The binder covers a patch of elongation factor P hydroxylase made up of helices and a long loop, where aromatic and aliphatic side chains lie among charged ones. It is a helical minibinder of 63 residues.

Target sequence: MVHQYQDLINIFNRTFAERYQTRLVLGDDEPIYLPADDSMPYHRIIFAHGFYASALHEIAHWCVAGPERRLLEDFGYWYEPDGRTREVQAAFEQVEIRPQAYEWILSVSAGFPFSVSCDNLNGEFEPDRLQFMHKVHHEVMQIIEQGLPERVALLADELRTFYQTEPLSPALFVVK

Starting binder sequence: MITFEEFLEKYKNSSEFKRAFFKYLNEESKENGLSKEEIKEMVAVLLAYDADEDLEEAKRLLQ

Predicted starting complex, target first:
């Protein structure tokens, strides 16, 4: 199966351009969310580098964002050149659990491999990637049991239809 | 160094909130350290902000 970000753009825009006045847009080196204004009548999720995974990552963060936040520019988190302290890394991981759980659900729906994002480049310690993945996995299990939030559910259904993937079930989410 | 309450007042309606939040946390952690309780409270504020949820609801998500 070949995953092209152009297909993801088309699927996303078909799903949300009218319902949420929102489009997925390829950008350059930095992701950003831009709200609609008088000159551009659509909110834009701008993902970087043309990677399929990068686009899913930004979409997942958008799925967390509430209606008030979607009216604001969102530049994402500050990149720390010298890495995060152990305490700040723990905070980063906490805020990332839900978006990465959504990203995993969308990835599986598209038949695309998922990897957690918790790197602390240039930091003095290595994050426990496996521990973080277990936390994200636990969140996925809770979301599946309780029901997918609307935007995640809508896009997951469209991805499953396009890529011909199985209905979501706990067995599809494996910690490796 | 500003307090976390002063940070919130300055940035709560700013498009730079998330970026400034982690910069604040990282600088504060490097200079003074942060307890687990302080981190949980600050994370709850960010979660509530991002999802437009009540702060008490966000605190439950951290339990």
């Amino acid at each position: 199966m070949v995953h092209q970000y152009q297909d993801l753009i088309n699927i996303f825009n078909r799903t949300f351009a009218e319902r949420y006045q929102t489009r997925l847009v390829l950008g350059d080196d930095e992701p950003i969310y831009l709200p609609a204004d008088d000159s551009m009548p659509y909110h834009r999720i701008i993902f970087a580098h043309g990677f399929y995974a990068s686009a899913l990552h930004e979409i997942a963060h958008w799925c967390v964002a509430g209606p008030e936040r979607r009216l604001l520019e969102d530049f994402g988190y500050w990149y720390e050149p010298d890495g995060r302290t152990r305490e700040v890394q723990a905070a980063f991981e906490q805020v990332e659990i839900r978006p990465q759980a959504y990203e995993w659900i969308l990835s599986v729906s598209a038949g695309f491999p998922f990897s957690v994002s918790c790197d602390n480049l240039n930091g003095e310690f290595e994050p426990d990637r496996l521990q973080f993945m277990h936390k994200v996995h636990h969140e996925v299990m809770q979301i599946i049991e309780q029901g997918l939030p609307e935007r995640v559910a809508l896009l997951a259904d469209e991805l499953r239809t396009f890529y011909q993937t199985e209905p979501l079930s706990p067995a599809l989410f494996v910690v490796k | 160094m500003i307090t976390f309450e002063e940070f919130l007042e300055k940035y709560k309606n700013s498009s730079e909130f998330k970026r400034a939040f982690f910069k604040y946390l990282n600088e504060e952690s490097k200079e003074n350290g942060l307890s687990k309780e302080e981190i949980k409270e600050m994370v709850a504020v960010l979660l509530a902000y991002d999802a437009d949820e009540d702060l008490e609801e966000a605190k439950r998500l951290l339990q």

At the start, binder helix 2 lies against target loop residues such as Y77 and W78 and the helix bearing V88, F92 and V95. Binder helix 3 meets the same target helix, and the loop after it reaches the target's G66 to R69. All structures and outcomes here are computed, not measured, so real binding may differ. Each variant is compared with the working design, the best so far.

## Variant 1: D52E

What does D52E do in the binder loop after helix 3?

Result: It is predicted to diminish binding sharply. D52 rests against target G66 to R69, hydrogen bonds to the E68 and R69 backbone, and forms a salt bridge with R69. Glutamate keeps the charge but yields no reliable pose, suggesting that its extra length fits poorly.

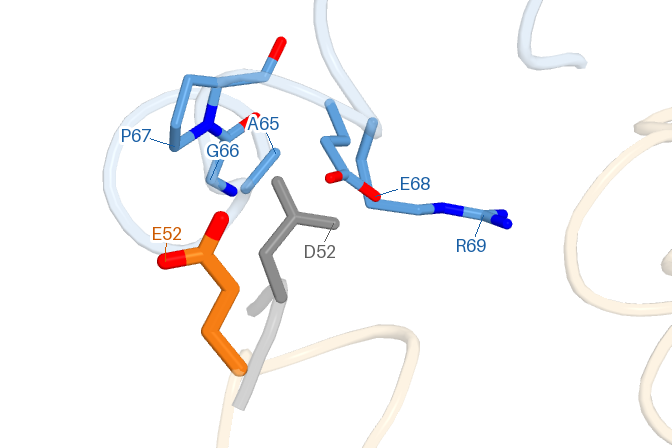
D52E beside target A65 to R69, with the old side chain gray, the new one orange and target residues blue. Throughout, dashed lines are the polar contacts of just the one model drawn; the text goes by what most predictions agree on, which may be fewer bonds.

## Variant 2: L62Y

How does L62Y, in binder helix 4, fare?

Result: The variant is predicted to bind worse. Leucine lies against target Q94, whereas tyrosine finds no lasting partner. Binder V43 picks up Q94, but binder F22 loses target A91 and V95, so the cost may be spread across the interface.

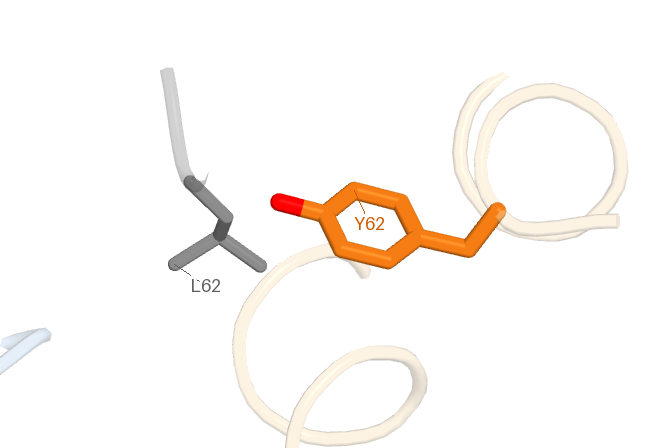
L62Y, with the old binder laid onto the new pose.

## Variant 3: F22Y

What happens when F22Y adds a hydroxyl in binder helix 2?

Result: It is predicted to destabilize the complex greatly. F22 nestles among target Y77, V88, A91, F92 and V95, and tyrosine retains only F92. This largely nonpolar pocket probably accommodates a hydroxyl poorly.

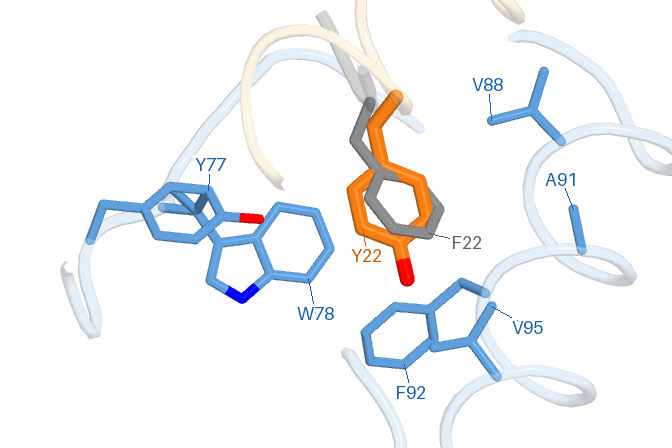
F22Y among target Y77, W78, V88, A91, F92 and V95.

## Variant 4: E16D

Does shortening an acid in binder helix 2, with E16D, matter?

Result: The variant is predicted to bind far worse. Either residue only grazes target F75, so direct contacts do not explain the drop. Elsewhere, binder R19 loses its hydrogen bond to the F75 backbone, and binder I39 loses target A91.

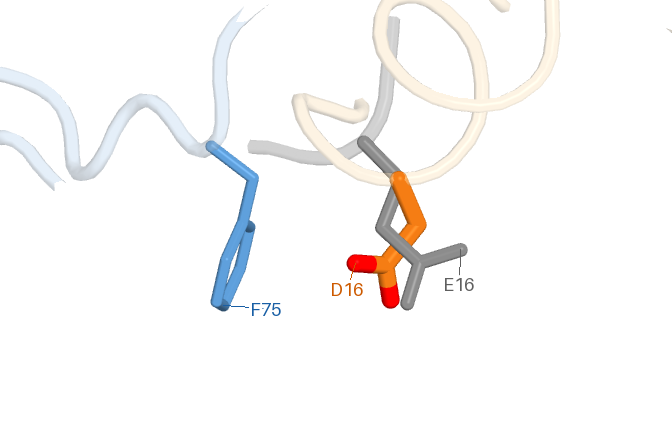
E16D beside target F75.

## Variant 5: E53H

What follows from E53H in the binder loop after helix 3?

Result: Binding is predicted to diminish steeply. E53 makes only glancing contact with target R98, and the histidine variant cannot be placed with confidence. Losing a negative charge near that arginine may contribute, though so light a contact explains little.

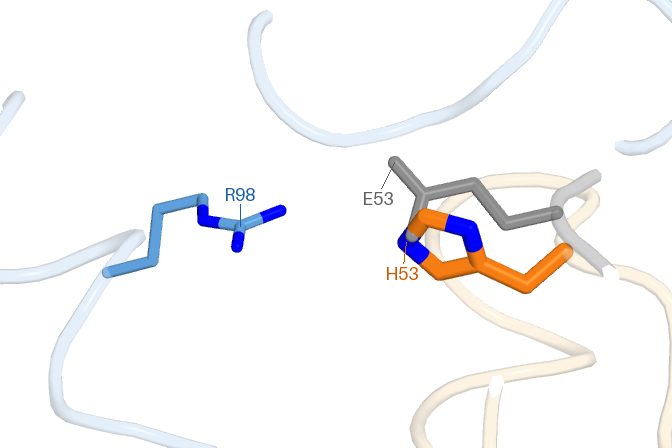
E53H beside target R98.

## Variant 6: D52Q

How does D52Q, which puts a neutral amide in the same loop, compare?

Result: It is predicted to bind much worse. No dependable pose emerges to replace the aspartate's hold on target G66 to R69. Glutamine and glutamate are both longer than aspartate, which points to shape more than charge alone.

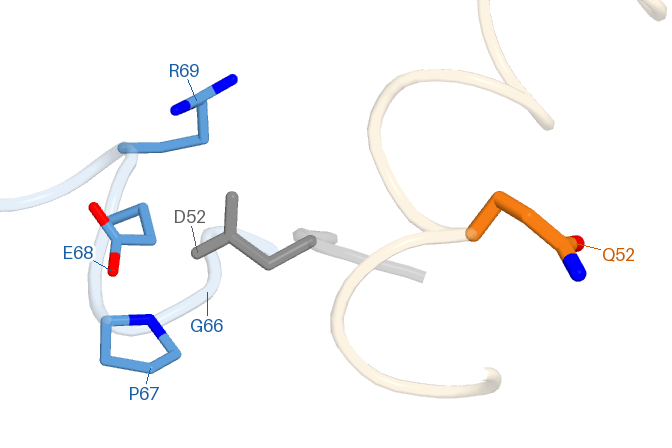
D52Q laid onto the earlier design's pose, beside target G66 to R69.

## Variant 7: D52G

What if D52G removes this binder side chain altogether?

Result: It is predicted to diminish binding, though less than D52E or D52Q. Glycine merely brushes target G66, giving up the hydrogen bonds and salt bridge. An empty space seems less costly here than an oversized side chain.

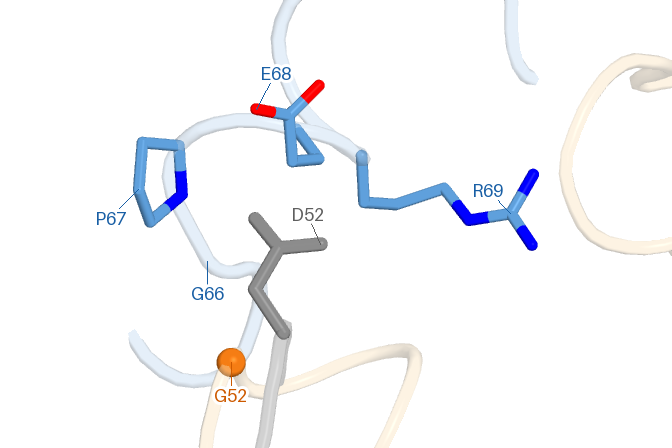
D52G beside target G66, P67, E68 and R69.

## Variant 8: N13D

What is the effect of N13D in the binder loop before helix 2?

Result: It is predicted to boost binding and joins the working design. N13 has no steady partner, and D13 only skims target L72. Nearby, binder S15 gains packing and a backbone hydrogen bond with target F75, although binder D52 loses its salt bridge to target R69. The benefit may come indirectly, from how the loop settles.

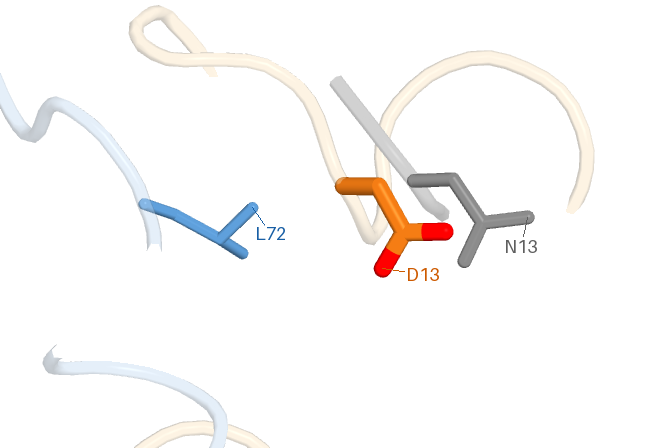
N13D beside target L72.

## Variant 9: N26D

How does the same exchange play out in binder helix 2, as N26D?

Result: It is predicted to stabilize the complex and is carried forward with N13D. Both side chains touch target V88, and binder S29 gains contact with target E87. The new acid also sits near target E80, where repulsion would be expected, so the contacts do not clearly explain the gain.

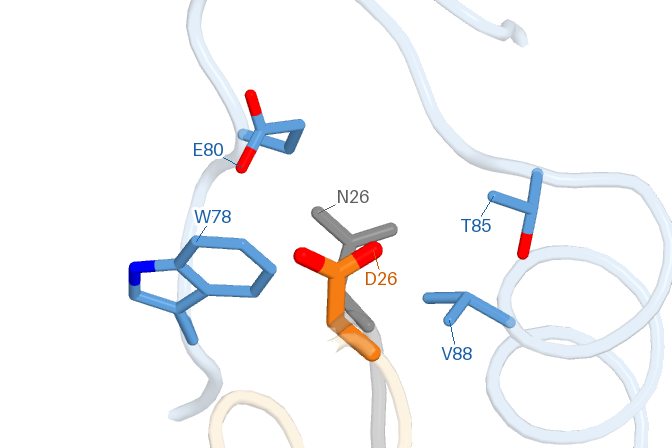
N26D with target W78, E80, T85 and V88.

## Variant 10: F22W

What does the larger ring of F22W do in binder helix 2?

Result: The variant is predicted to bind worse. Tryptophan keeps most of the pocket contacts, trading target W78 for Y79, but binder D26 and S29 lose target V88 and E87, respectively. The bulkier ring may nudge the helix, while still suiting the pocket better than tyrosine's hydroxyl does.

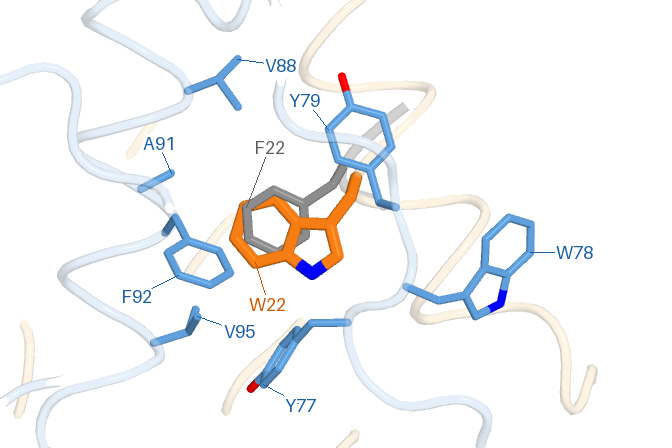
F22W among target Y77, W78, Y79, V88, A91, F92 and V95.

## Variant 11: A51Q

How does the complex respond to A51Q at the end of binder helix 3?

Result: The substitution is predicted to destabilize it severely. Alanine lightly touches target V64, A65, G66 and R98. Glutamine presses against V64 and hydrogen bonds to the target's V95 backbone, but binder D26, S29 and I39 lose contacts along the target helix. Making room for it probably shifts the binder.

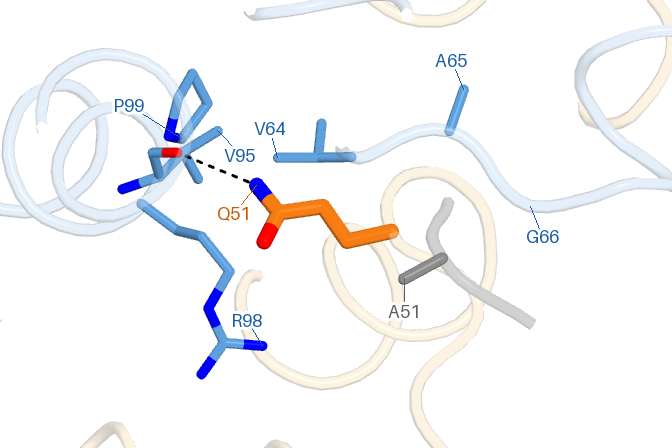
A51Q with target V64, A65, G66, V95, R98 and P99.

## Variant 12: F17E

What comes of F17E, which swaps a ring for an acid in binder helix 2?

Result: It is predicted to diminish binding greatly. Phenylalanine scarcely reaches target R69, while glutamate forms a salt bridge with it. However, binder K12 loses its backbone hydrogen bond to R69, and binder L61 loses target R98. The ring may support the binder's own fold in a way an acid cannot.

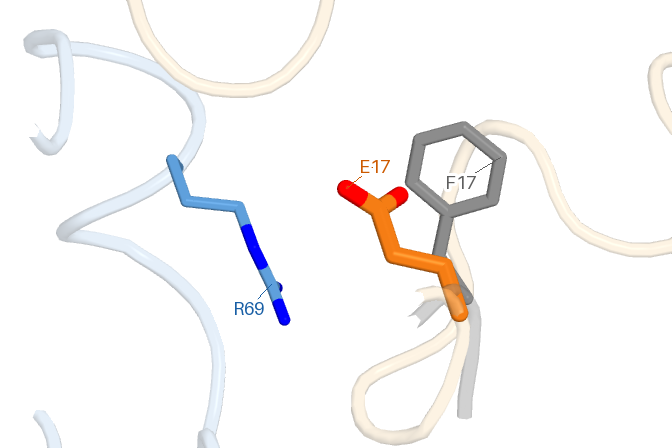
F17E beside target R69.

## Variant 13: D52Y

How does an aromatic ring, D52Y, fare in the binder loop after helix 3?

Result: The variant is predicted to bind far worse. Tyrosine still touches target E68 but loses G66, P67 and the hydrogen bond to the E68 backbone. A new salt bridge from binder E57 to target R98 does not compensate. Again, the site appears to disfavor larger side chains.

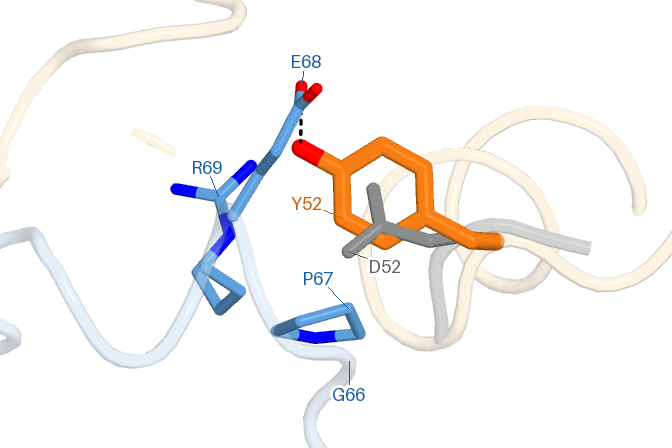
D52Y beside target G66 to R69.

## Variant 14: L34I

Does L34I, between binder helices 2 and 3, make a difference?

Result: Predicted binding is about the same, and the working design keeps leucine. Both isomers only graze target E87. Binder S29 loses its contact with E87 at no evident cost.

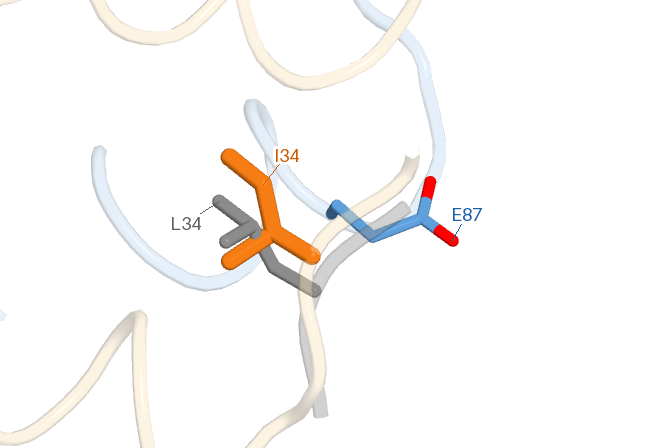
L34I beside target E87.

## Variant 15: S14Q

What does S14Q change in the binder loop before helix 2?

Result: The complex is predicted to be about as stable, so serine stays. The S14 backbone hydrogen bond to target R69 gives way to a faint contact with target E73, suggesting that this bond is dispensable.

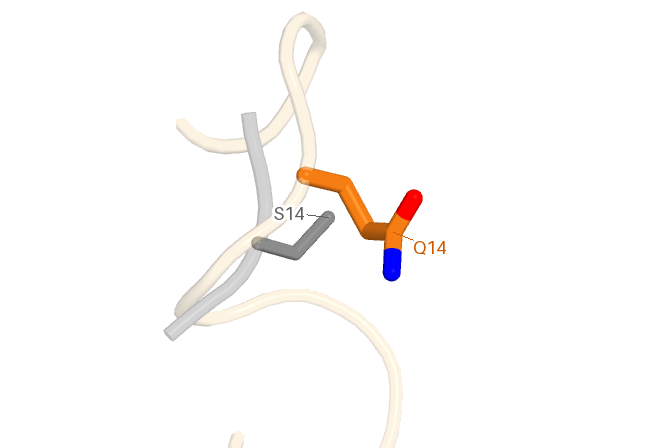
A close-up of S14Q.

## Variant 16: L61I

What happens when L61I moves a branch point in binder helix 4?

Result: The variant is predicted to bind about equally well and is not adopted. Isoleucine keeps leucine's contacts with target I97 and R98 but loses E139. The shared packing seems sufficient.

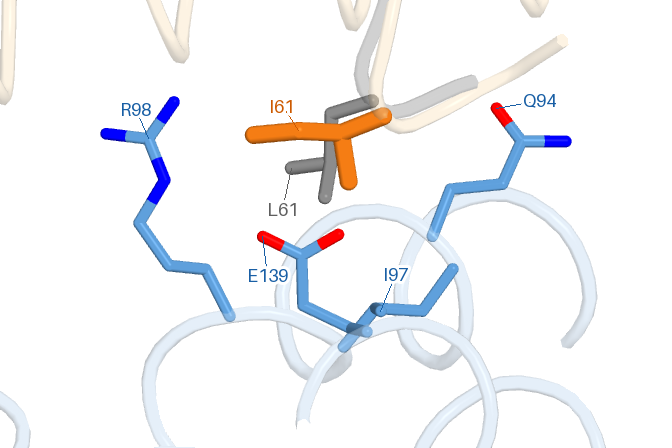
L61I with target Q94, I97, R98 and E139.

## Variant 17: K18L

How does K18L, a nonpolar substitution in binder helix 2, turn out?

Result: It is predicted to destabilize the complex. Leucine preserves contact with target Y77 but gives up lysine's salt bridge to target D74. Binder F22 also loses Y77, and binder L25 loses target V88, so the charge pair may help position the helix.

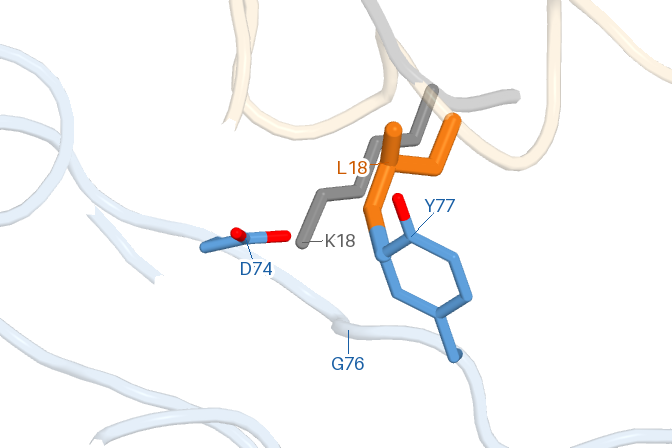
K18L with target D74, G76 and Y77.

## The final design

The best design carries N13D/N26D and is predicted to bind far better than the start, with a confidently modelled interface.

Final sequence: MITFEEFLEKYKDSSEFKRAFFKYLDEESKENGLSKEEIKEMVAVLLAYDADEDLEEAKRLLQ

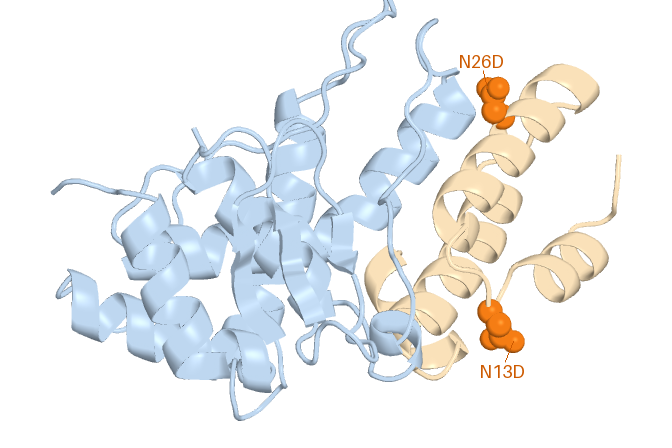
The whole final complex, with the target pale blue, the binder pale orange and the N13D/N26D side chains as orange spheres.

## What this target wants

The predictions favor a nonpolar center built on binder F22, set among target Y77, W78, V88, A91, F92 and V95. Beside it, binder K18 supplies a positive charge for target D74, and binder R19 engages target F75 and W78. In helix 4, leucine is preferred to tyrosine at position 62, while either leucine or isoleucine serves at 61.

Near target G66 to R69, the predictions favor compact binder residues: alanine at 51 and aspartate at 52, which hydrogen bonds to the target backbone. Glutamate at 53 pairs with target R98 in the final model. Aspartates at binder positions 13 and 26 are also favored, as is keeping E16 and F17, although direct contacts explain these preferences poorly. Positions 14 and 34 tolerate the substitutions tried.

The changes to avoid, by these predictions, are a hydroxyl or larger ring at binder position 22, added bulk at 51 or 52, glycine at 52, and loss of charge at 18 or 53. A new hydrogen bond or salt bridge is no assurance of better predicted binding when contacts elsewhere are lost.